# Redesigning a nanobody against a bacterial GIY-YIG domain-containing protein

Target, a bacterial GIY-YIG domain-containing protein: MRCFLYILKSLKDQEYYIGIAEDVEKRLKQHNAGKTFSTRSRRPFLLIYEEEHPTREAARKREMFLKSYAGVKEKRKIVNRIKNIGL

Starting nanobody: QVQLVESGGGLVQAGGSLRLSCAASGFTGPISQQHWYRQAPGKEREWVAAIIDSEDELHYADSVKGRFTISRDNAKNTVYLQMNSLKPEDTAVYYCNVLHRERKGEFEEYWGQGTQVTVSA

This is the structural model for those sequences.
């Protein structure tokens, strides 16, 4: 079953949120409707990145990597690409 | 070539109204994430209002709720910000912003040139 890793940017605090979902648009709506307790106070969110993985397990491994110290450089590369393109 | 062009700014007395427009061109496919930001002199750019998805989910910063309304006309690829009951603290350069999905899940951020809004006491 295909699963996506996605990165959101909070318009409230300008910080990022990393998650996985099979349907990213639906998940974004859930976050912005306040249905996810951990993100409710940081609404609203923008979708800034998504990447497809062949399984939920693969997406979860990618999520764990990007949230870890080992993944910090890769996470910065992804999010900084947005800042450079908009200039 | 992608362009965002803001218009509608100007000088207005406190309590007055202005309507800003942001005309978008050069985008491939529908635009689902469109925003207004503003930047007052000496301050960081701050988010004001957003249309976040294809169903026009609307969000506002607390400082403008009840006074500002974001809307869009998809036929014209234009987003509006109706600003009512303006206050001197609304004085800023207002920027249109689009996050647009490109191929393979990558998003690109685009900014307009900005339009000055000045609210006199």
């Amino acid at each position: 079953m295909r699963c996506f890793l996605y990165i959101l940017k909070s318009l409230k605090d300008q910080e990022y949120y990393i998650g996985i979902a099979e349907d990213v648009e639906k998940r974004l709506k859930q976050h912005n409707a306040g249905k996810t307790f951990s993100t409710r106070s940081r609404r609203p969110f923008l979708l800034i990145y998504e990447e497809e993985h062949p399984t939920r397990e693969a997406a979860r491994k990618r999520e764990m990597f990007l949230k870890s110290y080992a993944g910090v450089k890769e996470k910065r590369k992804i999010v900084n690409r947005i800042k450079n393109i908009g200039l | 070539q992608v362009q965002l062009v803001e218009s509608g700014g100007g000088l207005v007395q406190a309590g007055g109204s202005l309507r800003l427009s942001c005309a978008a061109s050069g985008f491939t496919g529908p635009i689902s994430q469109q925003h207004w930001y503003r930047q007052a002199p000496g301050k960081e750019r701050e988010w004001v209002a957003a249309i976040i998805d294809s169903e026009d989910e609307l969000h506002y910063a607390d400082s403008v709720k009840g006074r500002f309304t974001i809307s869009r006309d998809n036929a014209k690829n234009t987003v509006y910000l109706q600003m009512n009951s303006l206050k001197p603290e609304d004085t800023a350069v207002y920027y249109c912003n689009v996050l647009h999905r490109e191929r393979k899940g990558e998003f690109e951020e685009y900014w307009g040139q900005g339009t000055q809004v000045t609210v006199s006491a």

The site centred on a hydrophobic stretch of the target, from Pro44 into the strand bearing Leu46, Leu47, Ile48 and Tyr49. Helical Glu25 and Lys29 faced the nanobody's CDR2, while the target's C-terminal tail met CDR3. Numbering runs sequentially along each chain and follows no antibody scheme.

All structures and binding outcomes here were computed, and none was checked by experiment. Each round applied one or two swaps to the working design, the best nanobody up to that point.

## Round 1: H100T

Predicted affinity fell sharply with H100T, and the swap was dropped. The nanobody's His100, in CDR3, had made no stable contact with the target, yet the variant could not be docked reliably. Contacts leave this unexplained, though histidine may have supported the loop's shape.

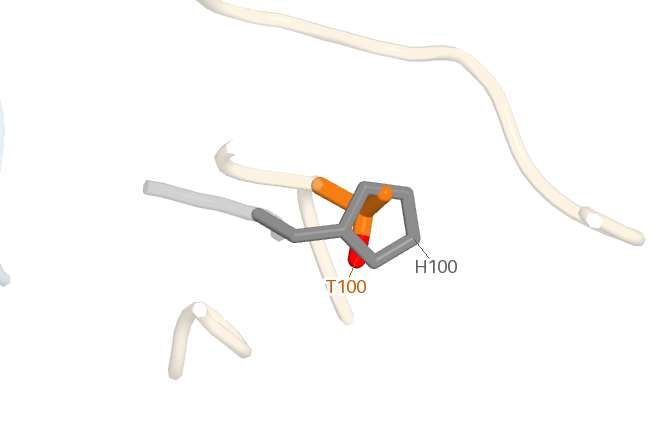
H100T has no target residue near enough to draw; close-ups show old side chains in gray, new ones in orange and target residues in blue. These views use one predicted model apiece and draw its polar contacts as dashes; the text counts only contacts that most of the models share.

## Round 2: F107Y

F107Y left predicted affinity about level and was not kept. Phe107 in CDR3 had rested on the target's Leu47, Ile48 and Tyr49. Tyrosine held only the first two, while the nanobody's Asp53 gained a salt bridge to target Lys29. The added hydroxyl seemed tolerated but brought no net benefit.

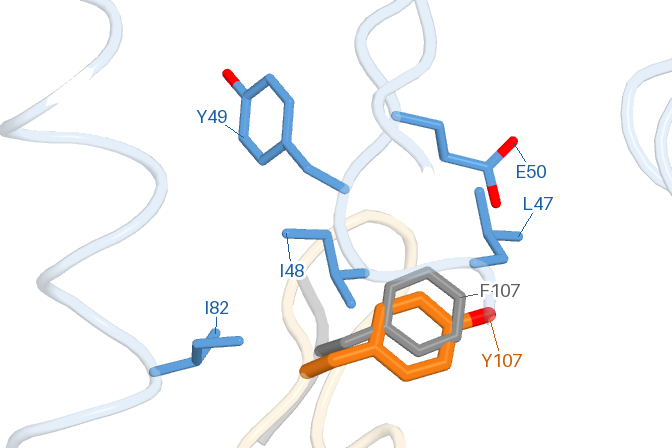
F107Y with target Leu47, Ile48, Tyr49, Glu50 and Ile82.

## Round 3: I52V

With I52V, the nanobody was less likely to bind, by the model. Ile52 in CDR2 had spanned the target's Pro44 and Leu46, and the variant had no dependable pose. Valine, one carbon smaller, may have filled that space less well. Isoleucine stayed.

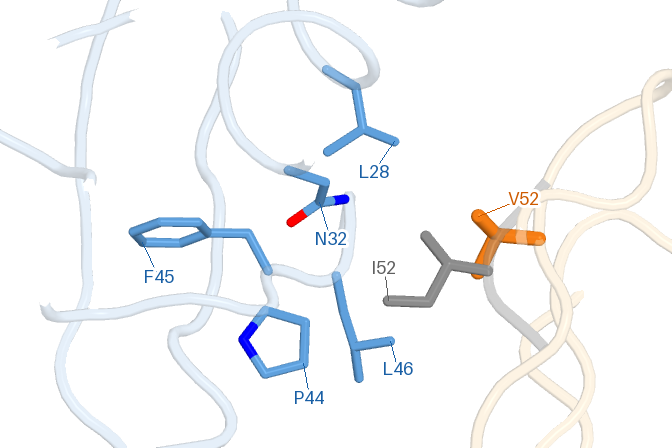
I52V beside target Asn32, Pro44, Phe45 and Leu46.

## Round 4: Q33V

Computed binding went down with Q33V, so it was discarded. Gln33 in CDR1 had leaned on the target's Leu46 and hydrogen-bonded to the backbone of Leu47. Valine's side chain cannot make that bond, but the pose was too uncertain to establish a cause.

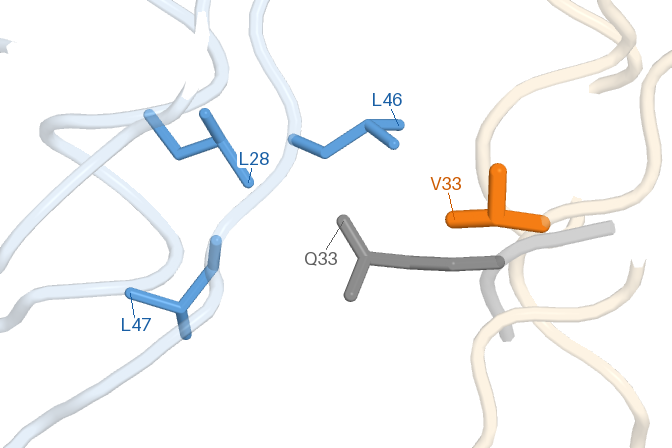
Q33V with target Leu28, Leu46 and Leu47.

## Round 5: S54P and H100T

S54P and H100T together gave a much lower predicted affinity, and neither was kept. Proline removed the CDR2 hydroxyl that had bonded to the target's Glu25, and no reliable complex emerged. H100T had done similar harm alone, so the loss could not be pinned on proline.

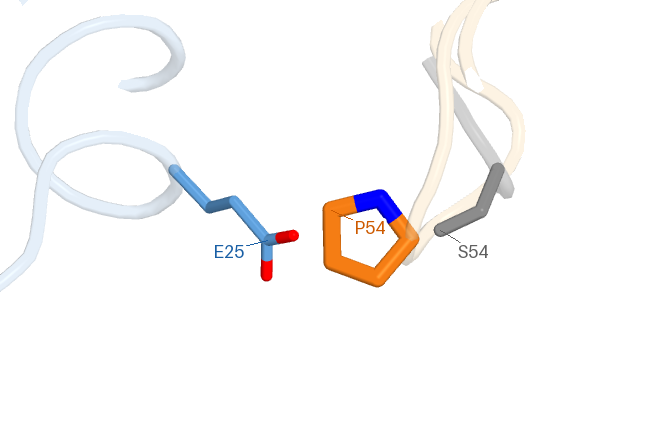
S54P near target Glu25.

## Round 6: Q34M and S54P

Pairing Q34M with S54P made little difference to computed binding, and the working design stood. Neither residue at CDR1 position 34 engaged the target consistently. Pro54 traded serine's hydrogen bond to target Glu25 for packing against Lys29, suggesting that the bond was replaceable.

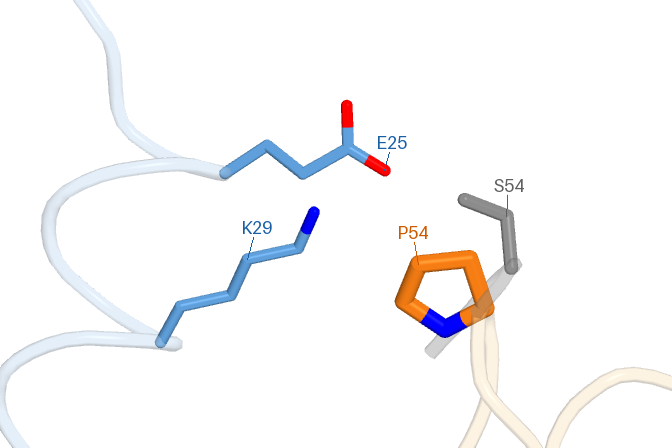
S54P with target Glu25 and Lys29.

## Round 7: Q33S and D53G

Predicted affinity rose sharply with Q33S and D53G, and both entered the working design. Ser33 gave up glutamine's bond to target Leu47 and only grazed Leu46. In CDR2, Gly53 lost aspartate's faint contact with target Lys29. Farther away, the nanobody's Glu109 gained a salt bridge to Lys9, while its Glu106 lost one to Arg81 and its Glu108 left Ile85.

These contacts hardly explain so large a gain. Smaller residues may have let the loops settle better, but neither swap was tested alone.

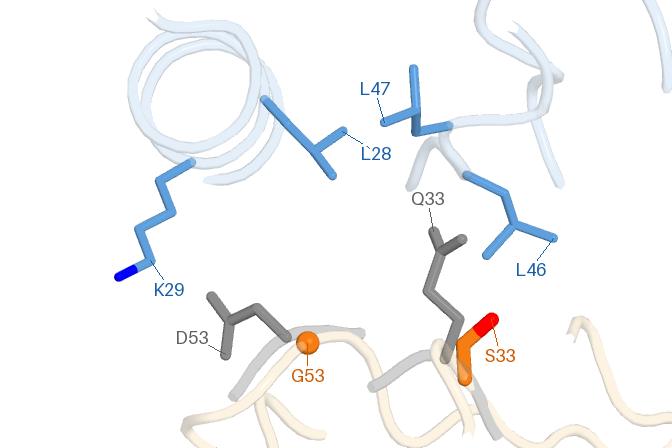
Q33S and D53G with target Leu28, Lys29, Leu46 and Leu47.

## Round 8: Y110V

Y110V made the nanobody more likely to bind, by the model, and was carried forward. Tyr110 in CDR3 had merely brushed the target's Asn84, whereas valine packed against Ile85. The nanobody's Phe107 and Glu109 gained backbone hydrogen bonds to target Lys83, and its His35 reached Leu11. A compact, strand-favoring side chain probably helped CDR3 align with the target's tail.

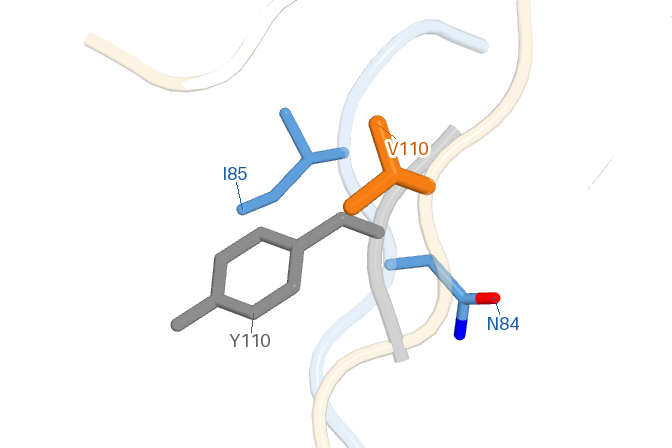
Y110V beside target Asn84 and Ile85.

## Round 9: L99T

Predicted affinity was lower with L99T, which was set aside. Leu99 in CDR3 had packed against the target's Leu46 and Ile48, but the shorter, more polar threonine only skimmed Leu46 and Leu47. The nanobody also lost contacts from Val2 to Ile85, His35 to Leu11 and Phe107 to the Lys83 backbone. A new salt bridge from its Lys104 to target Glu52 apparently could not compensate.

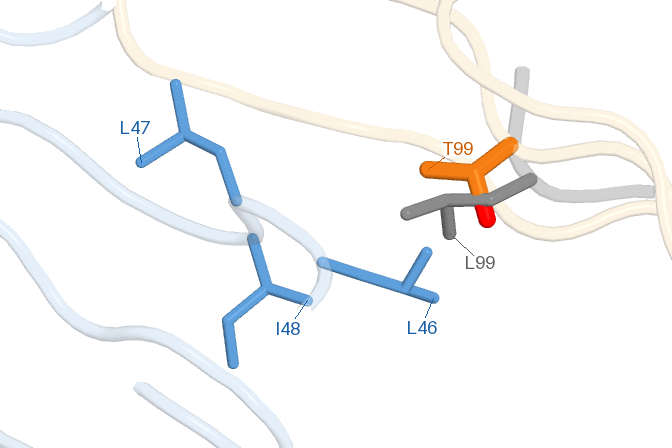
L99T with target Leu46, Leu47 and Ile48.

## Round 10: I52A

Computed binding went down steeply with I52A, and isoleucine was retained. Alanine lost the packing on target Pro44 and Leu46, probably leaving a gap. At the target's Leu87, the nanobody's Gln113 replaced Trp111 as a contact. As with valine, less bulk at position 52 appeared costly.

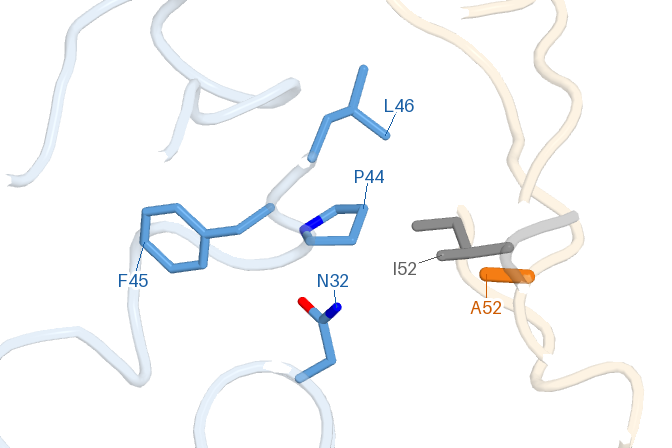
I52A with target Asn32, Pro44, Phe45 and Leu46.

## Round 11: E109F

E109F raised predicted affinity greatly and joined the working design. Glu109 in CDR3 had formed a salt bridge with target Lys9. Phenylalanine instead packed against Leu46, Ile48, Ile82 and Asn84, keeping the backbone bonds to Lys83 and Ile85. The nanobody's framework Trp111 gained contacts with Asn84, including a hydrogen bond, and Gly86.

Burying a ring between the target's strand and tail evidently outweighed losing the salt bridge, along with the nanobody's contacts from His35 to Leu11, Tyr37 to Gln14 and Phe107 to the Lys83 backbone.

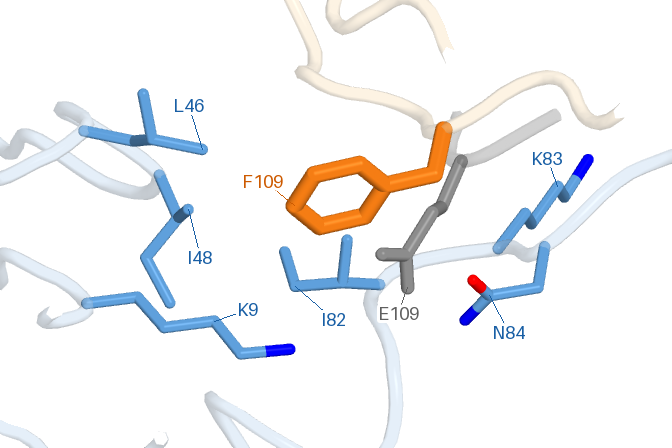
E109F among target Lys9, Leu46, Ile48, Ile82, Lys83 and Asn84.

## Round 12: F107S

Predicted affinity fell with F107S, so phenylalanine remained. Serine touched the target's Ile48 and Ile82 and made hydrogen bonds with the backbones of Ile48 and Lys83, but lost the ring's contacts with Leu47 and Tyr49. Since tyrosine had been tolerated, aromatic coverage seemed worth more here than extra polar bonds.

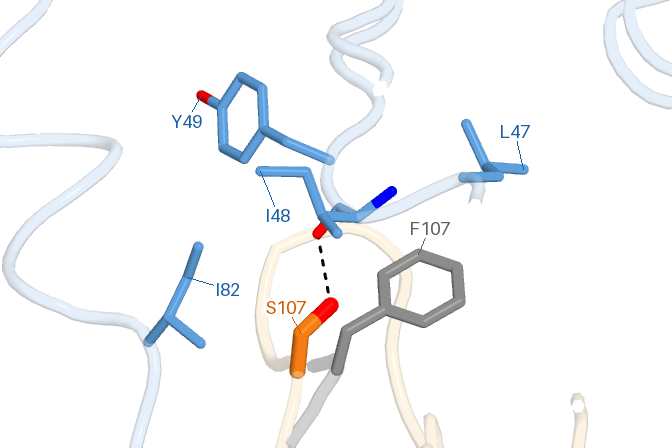
F107S with target Leu47, Ile48, Tyr49 and Ile82.

## Round 13: I52V and L99F

The combination of I52V and L99F was less likely to bind, by the model, and was dropped. Val52 held the target's Pro44 but lost Leu46, while Phe99 spread from Leu46 onto Leu47 and Ile48. The nanobody's Glu55 also lost its salt bridge to Lys29. Because I52V had already hurt alone, the effect of Phe99 remained unclear.

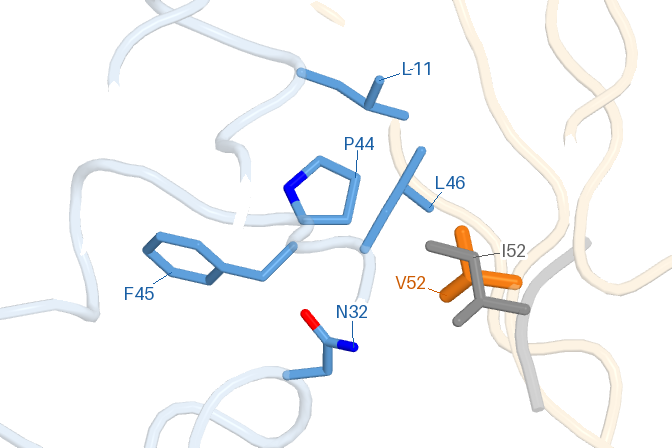
I52V with target Leu11, Asn32, Pro44, Phe45 and Leu46.

## Round 14: L99Q and F109E

With L99Q and F109E, computed binding went far down, and both were rejected. Gln99 still touched target Leu46 and added a hydrogen bond to the Leu47 backbone. Glu109 recovered the Lys9 salt bridge but surrendered the ring's packing and the backbone bond to Lys83. Undoing round 11 was the likely main cause, although the swaps were not separated here.

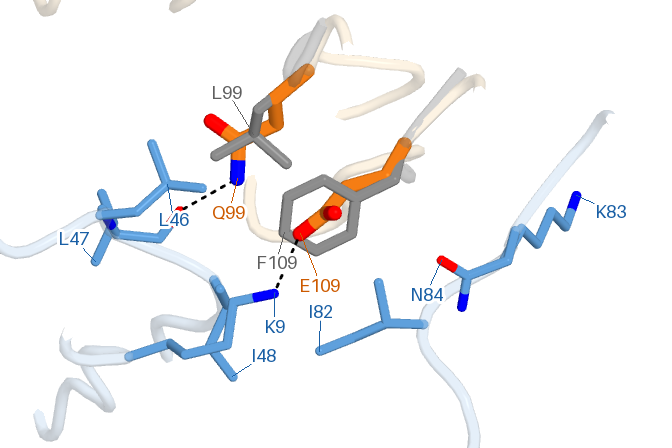
L99Q and F109E with target Lys9, Leu46, Leu47, Ile48, Ile82 and Lys83.

## Round 15: S33V and E108D

Predicted affinity was much lower after S33V and E108D, and neither was adopted. Val33 sat more firmly on target Leu46 than serine had. In CDR3, the shorter Asp108 kept Ile85 but lost glutamate's contact with Lys83. The nanobody's Phe109 and Trp111 also lost Asn84 and Gly86, respectively. Either swap could have loosened the hold on the tail.

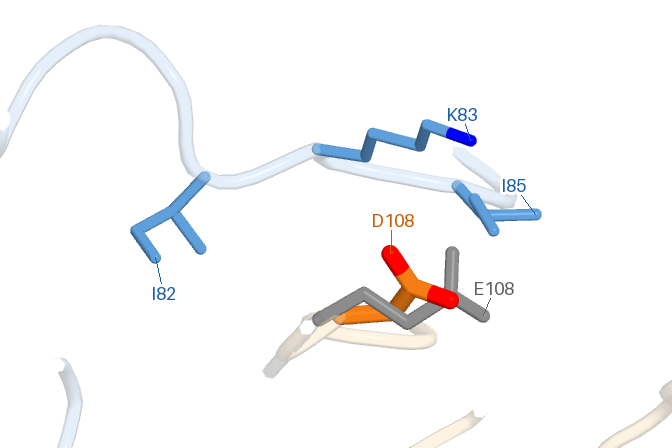
E108D beside target Ile82, Lys83 and Ile85.

## Round 16: I52L

I52L left computed binding essentially unchanged, so the working design kept isoleucine. Leucine lightly touched the target's Asn32, Pro44, Phe45 and Leu46, in place of firmer packing on Pro44 and Leu46. Given the losses with valine and alanine, hydrophobic volume seemed to matter more than exact branching.

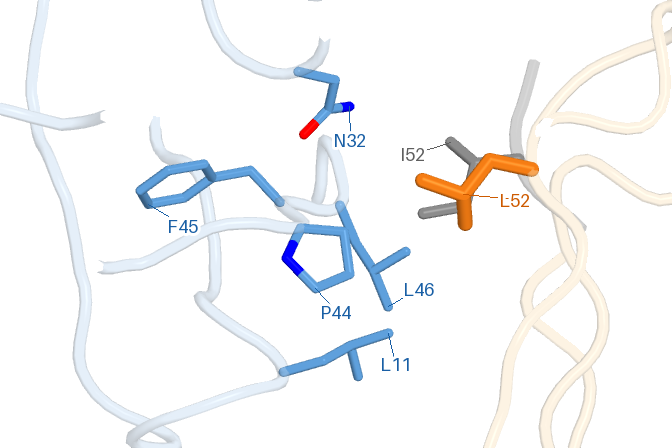
I52L among target Leu11, Asn32, Pro44, Phe45 and Leu46.

## Round 17: S33P

S33P brought a large fall in predicted affinity and was discarded. Proline packed more closely than serine on target Leu46, but the nanobody's Val2 lost Ile85 and its Trp111 lost Gly86. The rigid ring may have distorted CDR1 or shifted the whole nanobody.

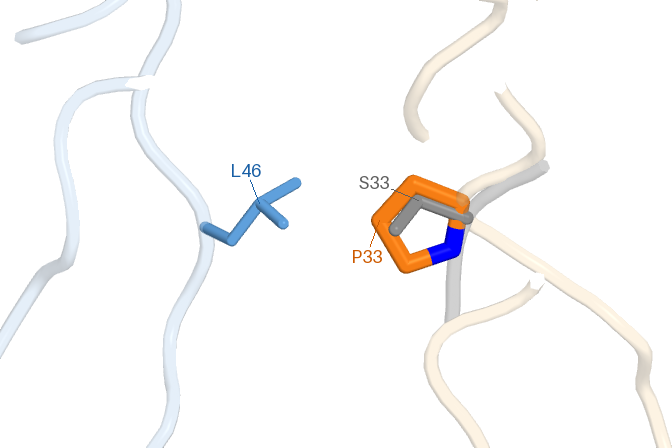
S33P next to target Leu46.

## Round 18: S33T and E55R

S33T with E55R left the nanobody far less likely to bind, by the model, and both were dropped. Thr33, like serine, only grazed target Leu46. In CDR2, Arg55 lost glutamate's salt bridge and brought a positive charge near target Lys29. The nanobody's Val2, Ile52 and Trp111 also lost contacts. Repulsion was a plausible cause, but threonine's share was unknown.

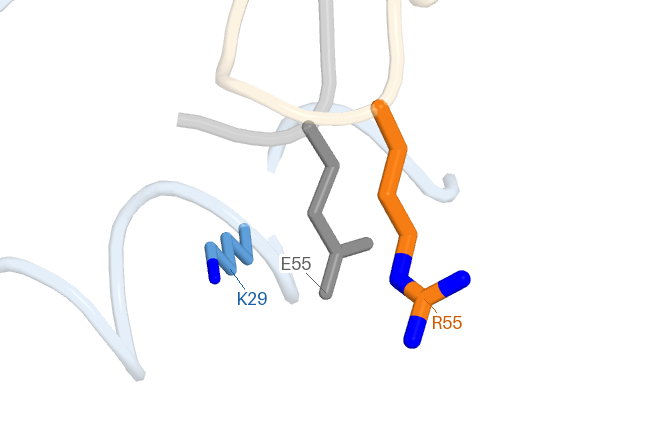
E55R near target Lys29.

## The resulting design

The best design came from round 11 and carried Q33S, D53G, E109F and Y110V. Its interface was modelled with confidence, and its predicted affinity was far higher than at the start.

Final nanobody: QVQLVESGGGLVQAGGSLRLSCAASGFTGPISSQHWYRQAPGKEREWVAAIIGSEDELHYADSVKGRFTISRDNAKNTVYLQMNSLKPEDTAVYYCNVLHRERKGEFEFVWGQGTQVTVSA

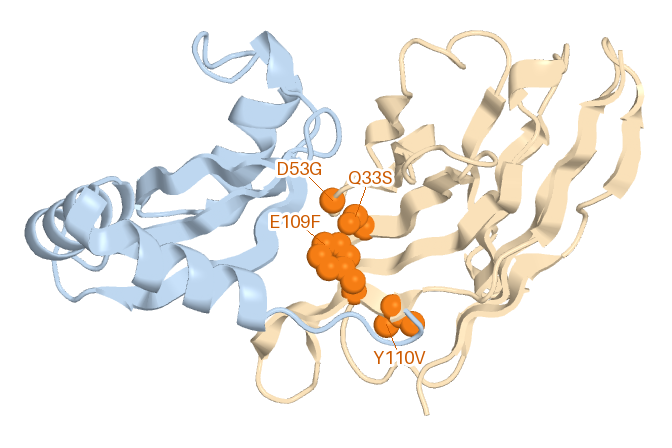
The whole final complex, with the target in pale blue, the nanobody in pale orange and side chains that differ from the start as orange spheres.

## What this target wants from a binder

The predictions favored hydrophobic coverage of the target's Pro44 to Tyr49 stretch. On the nanobody, that meant isoleucine or leucine at 52, leucine at 99 and an aromatic ring at 107, supported by His35, Trp47 and His59. At the target's tail, they favored Phe109 bridging Leu46, Ile48 and Ile82, a compact Val110 against Ile85, and backbone pairing from nanobody positions 109 and 111.

Elsewhere on the nanobody, they favored Ser33 together with Gly53, and keeping His100. Retaining Glu55 opposite target Lys29, and Glu108 along the tail, was also prudent, though each was changed only alongside another swap.

The predictions argued against shrinking positions 52, 99 or 107, returning glutamate to 109, and placing proline or a beta-branched residue at 33, with threonine the least certain case. Over the hydrophobic centre of this site, added polar bonds did not make up for lost packing in the model.